# Designing a minibinder against bacterial DNA topoisomerase I

The chosen site on bacterial DNA topoisomerase I poses a mixed chemical problem. Aromatic side chains and backbone groups lie among lysines, arginines and acidic residues, so a binder must cover nonpolar surface while accommodating the polar groups around it. All structures and binding effects described here were inferred by computation, not observed experimentally.

Target sequence: MSCPECKEGYLTERRSGRGKIFFGCNRYPDCKFAAWDRPLAEPCPTCASPYLLQKFSKRDGPYVACPNKECDYRREITEQPGGPGGSPEASSAA

Starting sequence of the 94-residue minibinder: GPPPVYEEYGVPAPRSVRKNIRKFRREVIRRVREVLEERGLDAKRISLEILNYRIDEDNDSVDVILRARPKGRPPYLLIAYIKGDKLVAVEVVN

Predicted structure:
């Protein structure tokens, strides 16, 4: 996925020393983009955000939400037979 | 069991972050700077900026990604781990 902040780099998965996964731009430190949840190249239909986030809820499973803290857009991911099988949770694992 | 109270290293609790984000950011940066000084770094010469944070109310925790920019040297990333109203760890990310 192209970086939504600089539009020149691409996002890479990174791991903290405590095993937490986050996503940063490959042009760091020139680009400061960092996100705890996996970004999706899909604009928010409610606000101006150029991307959405893939999240996981233990109650409802995977879903999509807006990165804008003041936006409450949310979309469930339900028609994905076999999609999450064997895959690690995106970023919500503690 | 109730943890010991460490108000001298306190930060806003996760449920209060949404109510006063400006206070949360200020206190996290202050506390991270103190940790860096305890580790022997000259934190006054390091610029700190919060890039992203994630609130987990179920686990009473917040994970924060910060950019650290020492004067005249390349920036690096820090992760601050908050549990309850306490900063419990700060790590440097490669």
């Amino acid at each position: 996925m192209s970086c939504p902040e600089c539009k020149e780099g691409y996002l890479t998965e990174r791991r903290s020393g405590r095993g937490k996964i986050f996503f940063g731009c490959n042009r760091y430190p020139d680009c400061k983009f960092a996100a705890w949840d996996r970004p999706l190249a899909e604009p928010c239909p409610t606000c101006a955000s150029p991307y959405l986030l893939q999240k996981f809820s233990k109650r409802d499973g995977p879903y999509v939400a807006c990165p804008n803290k003041e936006c409450d857009y949310r979309r469930e991911i339900t028609e994905q037979p076999g999609g999450p099988g064997g895959s690690p949770e995106a970023s919500s694992a503690a | 069991g109730p943890p010991p109270v460490y108000e001298e290293y306190g930060v806003p609790a996760p449920r209060s972050v949404r109510k006063n984000i400006r206070k949360f950011r200020r206190e996290v940066i202050r506390r991270v700077r103190e940790v860096l000084e305890e580790r022997g770094l000259d934190a006054k010469r390091i610029s700190l900026e919060i890039l992203n944070y994630r609130i987990d109310e179920d686990n009473d925790s917040v994970d924060v990604i910060l950019r650290a920019r020492p004067k005249g040297r390349p920036p690096y990333l820090l992760i601050a781990y908050i549990k309850g109203d306490k900063l419990v760890a700060v790590e440097v990310v490669n």

The starting design met the site mainly through four β-strands. Each round edited the binder and compared the result with the baseline, the best design up to that point.

## 1. R67F

R67F was computed to be favorable and became part of the baseline. On the binder's second strand, arginine had placed a positive charge beside target K32. Phenylalanine still touched that lysine and also reached target Y28 and P29. The gain plausibly came from replacing electrostatic repulsion with a ring suited to aromatic and proline neighbors.

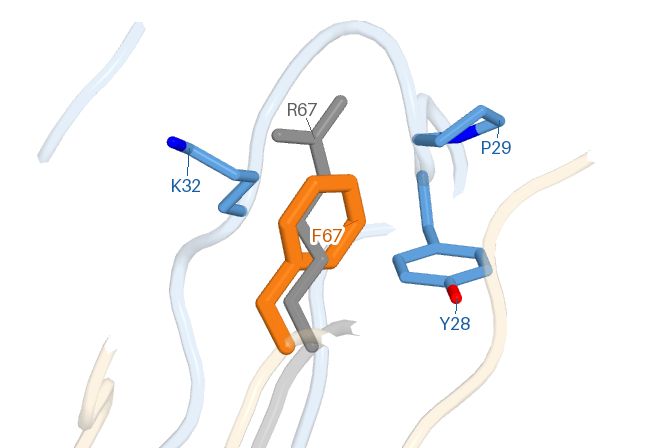
R67F beside target Y28, P29 and K32, with the old side chain gray, the new one orange and target residues blue. In every panel, a dashed line is a polar contact in that particular model; the description keeps to bonds found in a majority of the models.

## 2. P75V+I79R

P75V+I79R gave a poorer predicted binder. The loop valine added target Y28 to the proline's contact with target P29. On the third strand, however, arginine gave up the isoleucine's contact with target F22 and lay against target K20. A positive charge may suit this largely aromatic patch badly, although the edits were not separated.

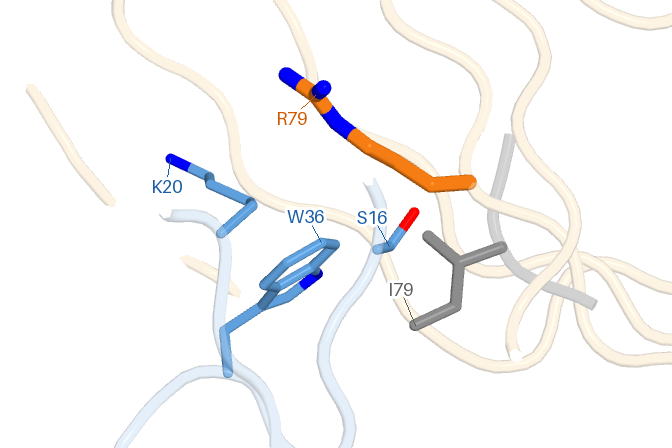
I79R with target S16, K20 and W36, the old binder superimposed on the new pose.

## 3. Y53F

Predicted affinity was essentially unchanged by Y53F, and the baseline stood. This first-strand residue still rested against target K69, although its backbone hydrogen bond to that residue disappeared. The tyrosine hydroxyl appeared dispensable.

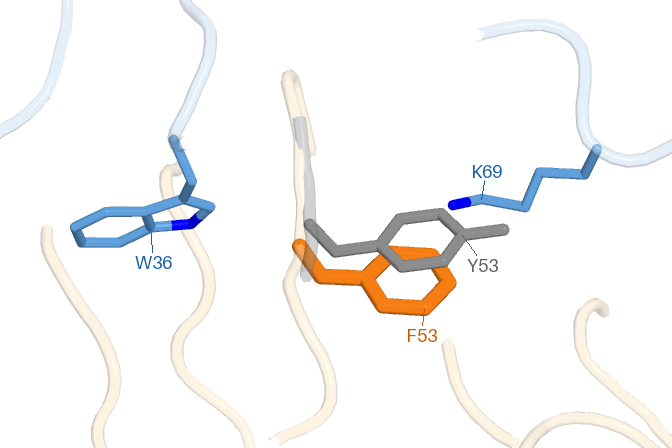
Y53F with target W36 and K69.

## 4. D63N+I65L

With D63N+I65L, both on the second strand, predicted affinity decreased. Asparagine kept the backbone hydrogen bond to target W36 but lost the salt bridge to target K20. Leucine still met target F22 and W36, but no longer A34, which also lost contact with binder L51 and N52. Looser packing around that alanine may have contributed, though either edit could have been responsible.

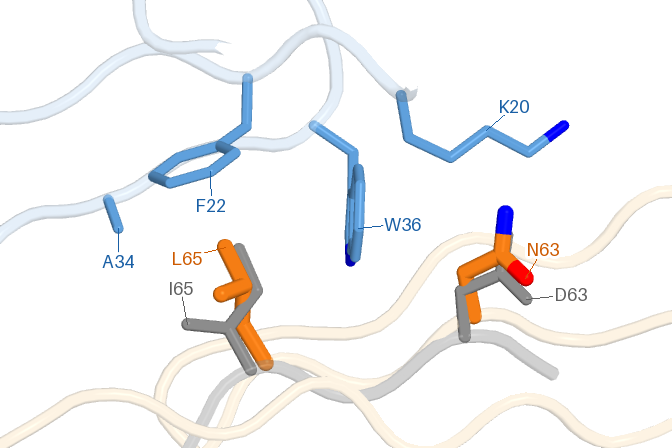
D63N+I65L with target K20, F22, A34 and W36.

## 5. E91H

E91H was computed to be roughly neutral and was not retained. The fourth-strand glutamate had hydrogen-bonded to the backbone of target G17 and R18, whereas histidine only grazed target S16 and G17. Those bonds apparently added little, or a new contact between binder A89 and target R18 offset their loss.

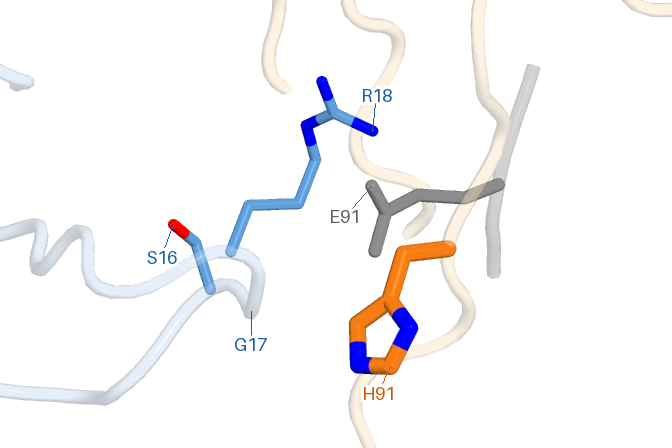
E91H with target S16, G17 and R18.

## 6. N52M+V93E

N52M+V93E was computed to be strongly unfavorable. Binder N52, on the first strand, had hydrogen-bonded to the backbone of target A34; methionine lost that bond and scarcely reached target A34, A35 and W36. Near the binder's C-terminus, glutamate kept the valine's contact with target F22 and added a hydrogen bond to the target G17 backbone. Losing the polar anchor at 52 was a plausible cause, but so was placing a charge beside F22.

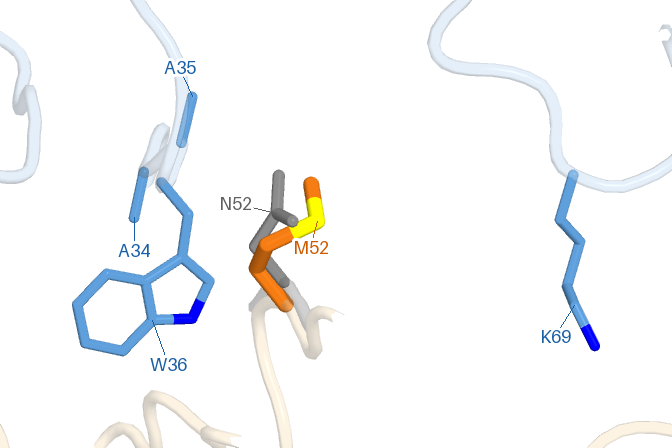
N52M with target A34, A35, W36 and K69.

## 7. N52D+I55V

N52D+I55V produced a better predicted binder, and both edits entered the baseline. Aspartate traded the hydrogen bond to the target A34 backbone for one to the W36 backbone and formed a salt bridge with target K69. Position 55, on the same strand, had no persistent target contact before or after. The aspartate's twofold polar role was the likelier explanation, although it was not tested alone.

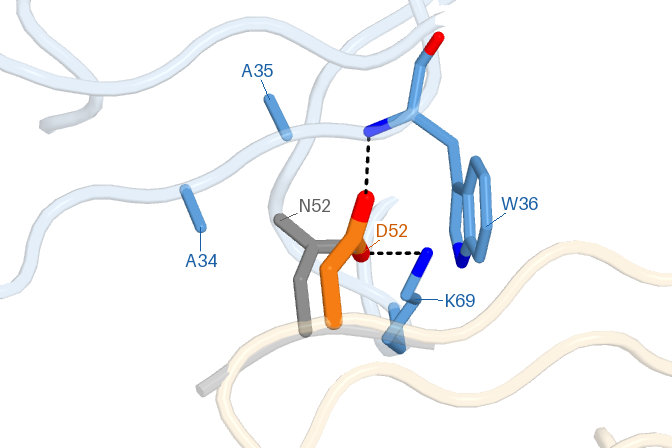
N52D with target A34, A35, W36 and K69.

## 8. E49L+L51S

E49L+L51S left predicted affinity about level, so the baseline was kept. On the first strand, leucine replaced the salt bridge to target K32 with nonpolar contact, while the small serine largely withdrew from target K32 and A34. Neither original interaction seemed essential, though the edits might have offset each other.

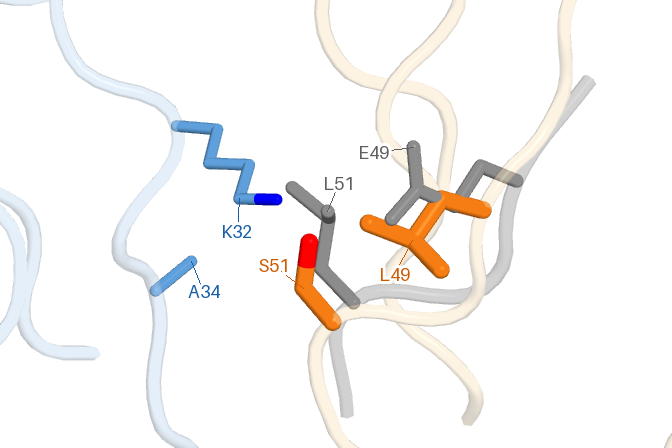
E49L+L51S with target K32 and A34.

## 9. D63R+Y81W

D63R+Y81W was neither a better nor a poorer predicted binder and was set aside. Arginine turned the salt bridge with target K20 into a like-charge encounter but preserved the backbone hydrogen bond to target W36. On the third strand, tryptophan lost the tyrosine's hydrogen bond to target S16 yet covered target S16, R18 and K20. Either the K20 salt bridge mattered little, or the larger ring compensated.

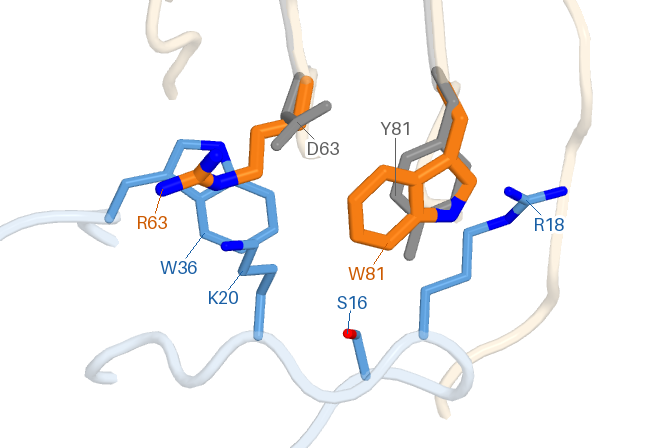
D63R+Y81W with target S16, R18, K20 and W36.

## 10. N20L+D52N

Predicted affinity decreased with N20L+D52N. Loop position 20 of the binder made no lasting target contact in either form. Restoring asparagine at 52 removed the salt bridge to target K69 and returned the hydrogen bond from the target W36 backbone to that of A34. The pose shifted, and binder R54 lost its salt bridge to target D37. This supported a preference for aspartate, without excluding an effect of N20L.

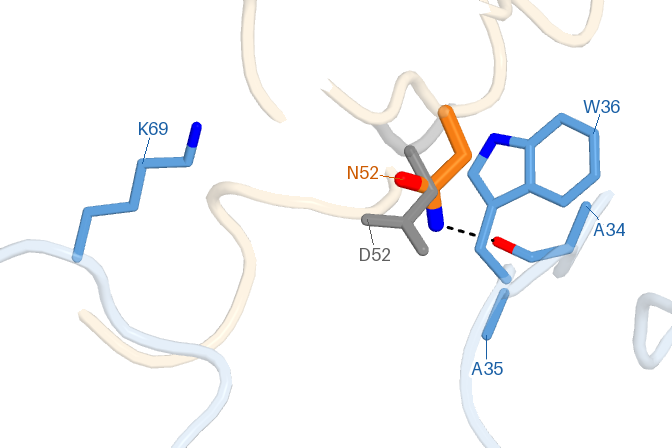
D52N with target A34, A35, W36 and K69.

## 11. L51Y+I79L

L51Y+I79L was computed to be unfavorable. Tyrosine left target K32, hydrogen-bonded to target E5 and touched target F33 and A34, while leucine kept the isoleucine's partners, target S16, F22 and W36. Elsewhere, binder E49 lost its salt bridge and binder I65 lost target F22. The bulky tyrosine may have disturbed its neighbors, or the altered branching at 79 may have fitted less well.

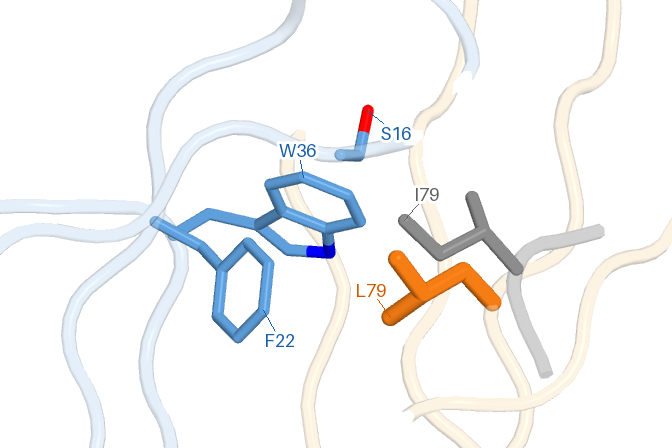
I79L with target S16, F22 and W36.

## 12. L51D+I65M

A poorer predicted binder resulted from L51D+I65M. Aspartate made only marginal contact with target K32 and A34, whereas methionine retained target F22, A34 and W36. The salt bridges from binder E49 and R54 both disappeared. Because serine at 51 had been tolerated in round 8, lost bulk alone seemed an insufficient explanation; the added charge or the more flexible methionine might have been responsible.

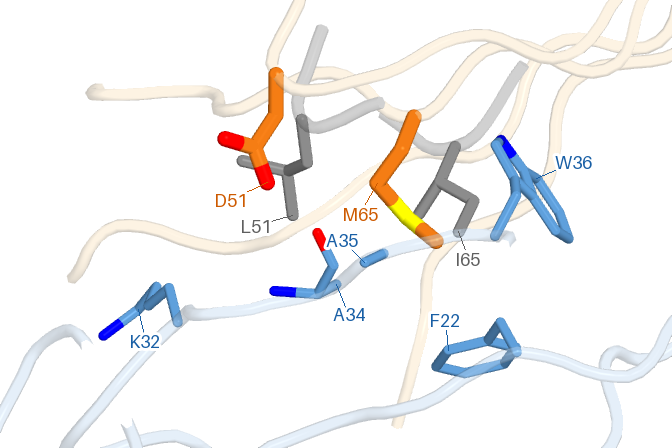
L51D+I65M with target F22, K32, A34, A35 and W36.

## 13. G10I+L41E

G10I+L41E increased predicted affinity and was carried into the baseline. Both positions lay in binder loops, and neither engaged the target consistently before or after. The contacts therefore did not explain the gain, and an effect on the binder's own fold remained conjecture.

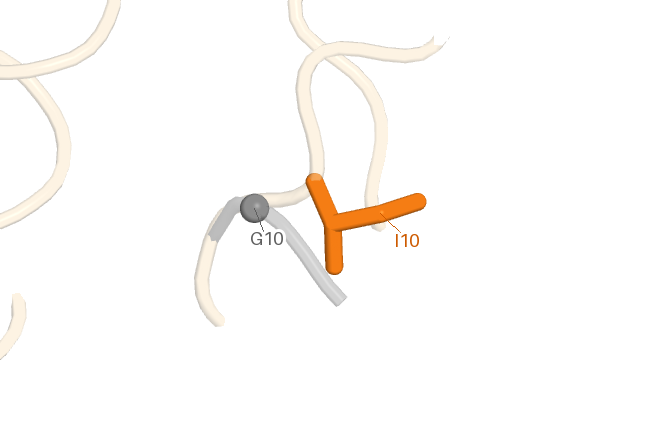
G10I, with no target residue near enough to be drawn.

## 14. Y81Q

Y81Q sharply decreased predicted affinity. Tyrosine had hydrogen-bonded to target S16 and lain against target R18 and K20, but glutamine kept only the K20 contact. Binder E91 gained hydrogen bonds to target S16 and R18 without rescuing the design. Since tryptophan had been tolerated in round 9, a broad ring against the long basic side chains probably mattered more than the hydroxyl.

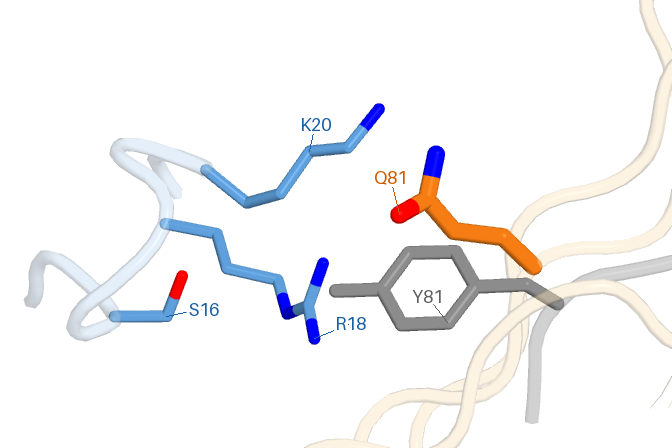
Y81Q with target S16, R18 and K20.

## 15. I10G+V32L

I10G+V32L was a poorer predicted binder than the baseline. Neither the loop position 10 nor position 32, in the binder's second helix, held a target contact in either form. The result was consistent with a benefit from isoleucine at 10, but V32L confounded that reading and the contacts offered no explanation.

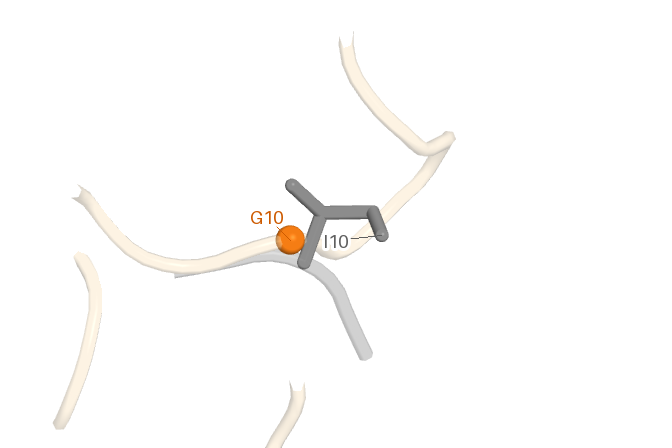
I10G, with no target residue within drawing range.

## 16. R18F+Y81G

For R18F+Y81G, the computed effect was highly unfavorable. Binder R18, in the first helix, had formed a salt bridge with target D72 and a hydrogen bond to the target K69 backbone; phenylalanine made neither. Glycine at 81 abandoned target S16, R18 and K20. Two separate attachments were thus removed, and their shares of the loss could not be distinguished.

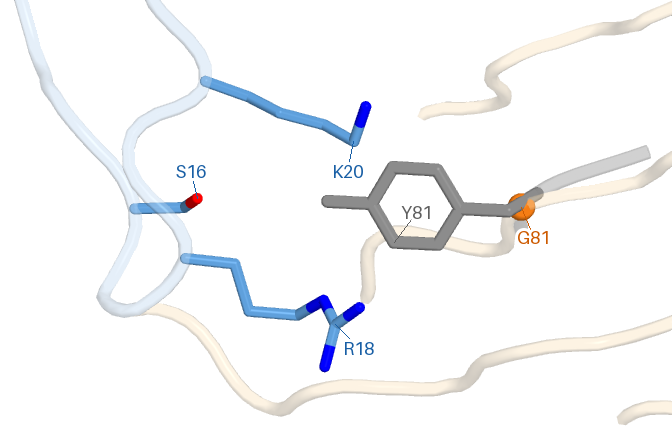
Y81G with target S16, R18 and K20.

## 17. Y81E

Y81E lowered predicted affinity. Glutamate formed a salt bridge with target R18 and still touched target K20, but the hydrogen bond from this position to target S16 was lost. The decrease was smaller than with glutamine, suggesting that a complementary charge partly made up for the missing ring.

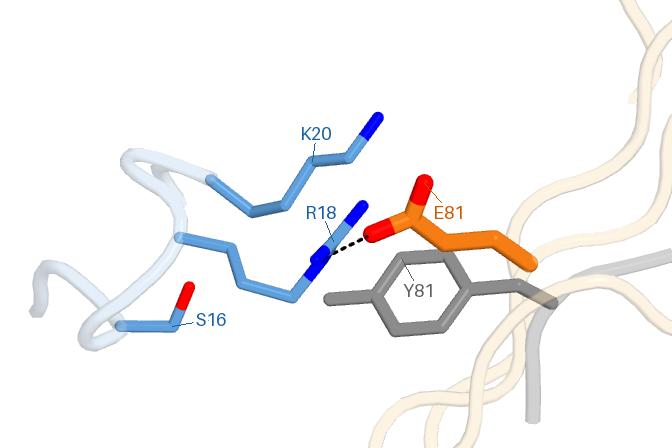
Y81E with target S16, R18 and K20.

## 18. E7G+A89R

E7G+A89R was computed to make little difference and was not adopted. Loop position 7 had no stable target contact with either residue. On the fourth strand, alanine had only brushed target R18, whereas arginine lay against it. The added contact may have been cancelled by repulsion between the two positive charges.

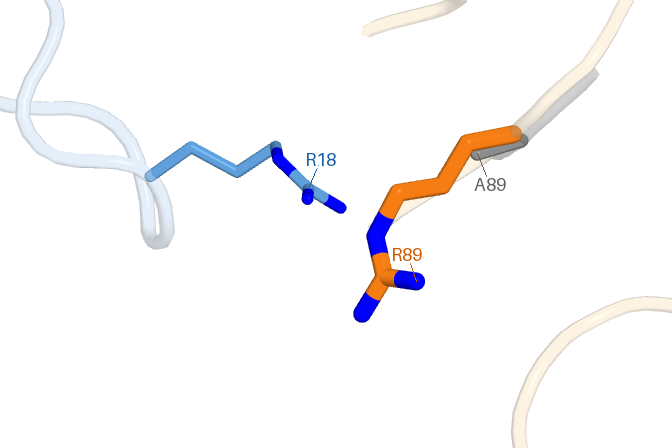
A89R with target R18.

## What the target wants from a binder

The best design was the baseline set in round 13, carrying G10I+L41E+N52D+I55V+R67F. It was a far better predicted binder than the starting design, and its interface was modelled with confidence.

Final sequence: GPPPVYEEYIVPAPRSVRKNIRKFRREVIRRVREVLEERGEDAKRISLEILDYRVDEDNDSVDVILFARPKGRPPYLLIAYIKGDKLVAVEVVN

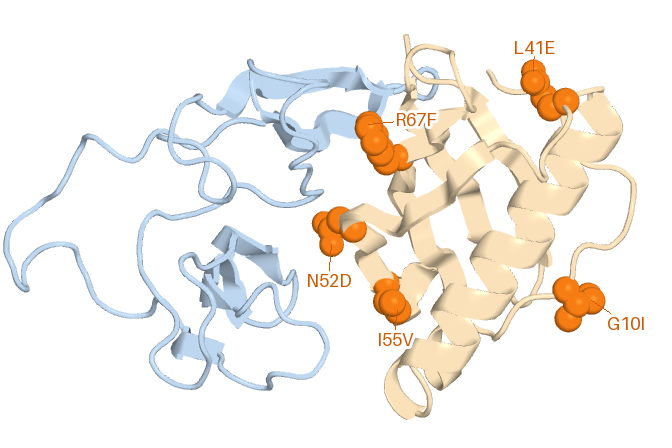
The final complex, with the target pale blue, the binder pale orange and side chains that differ from the start as orange spheres.

The predictions favored aromatic rings at two binder positions, each supported by single edits: phenylalanine at 67, against target Y28 and K32, and tyrosine at 81, against target S16, R18 and K20. Paired edits pointed, less directly, to aspartate at 52, which joined the target W36 backbone to K69, and to isoleucines at 65 and 79 over target F22 and W36. Binder R18 and R54 supplied salt bridges to target D72 and D37, though their individual value was not established. Positions 49, 53, 63, 89 and 91 appeared more tolerant, and the retained loop edits remained unexplained.

The predictions argued most clearly against arginine at 67, beside target K32, and against replacing the ring at 81, even with a complementary charge. More tentatively, they disfavored uncharged residues at 52, arginine at 79, and tyrosine or aspartate at 51.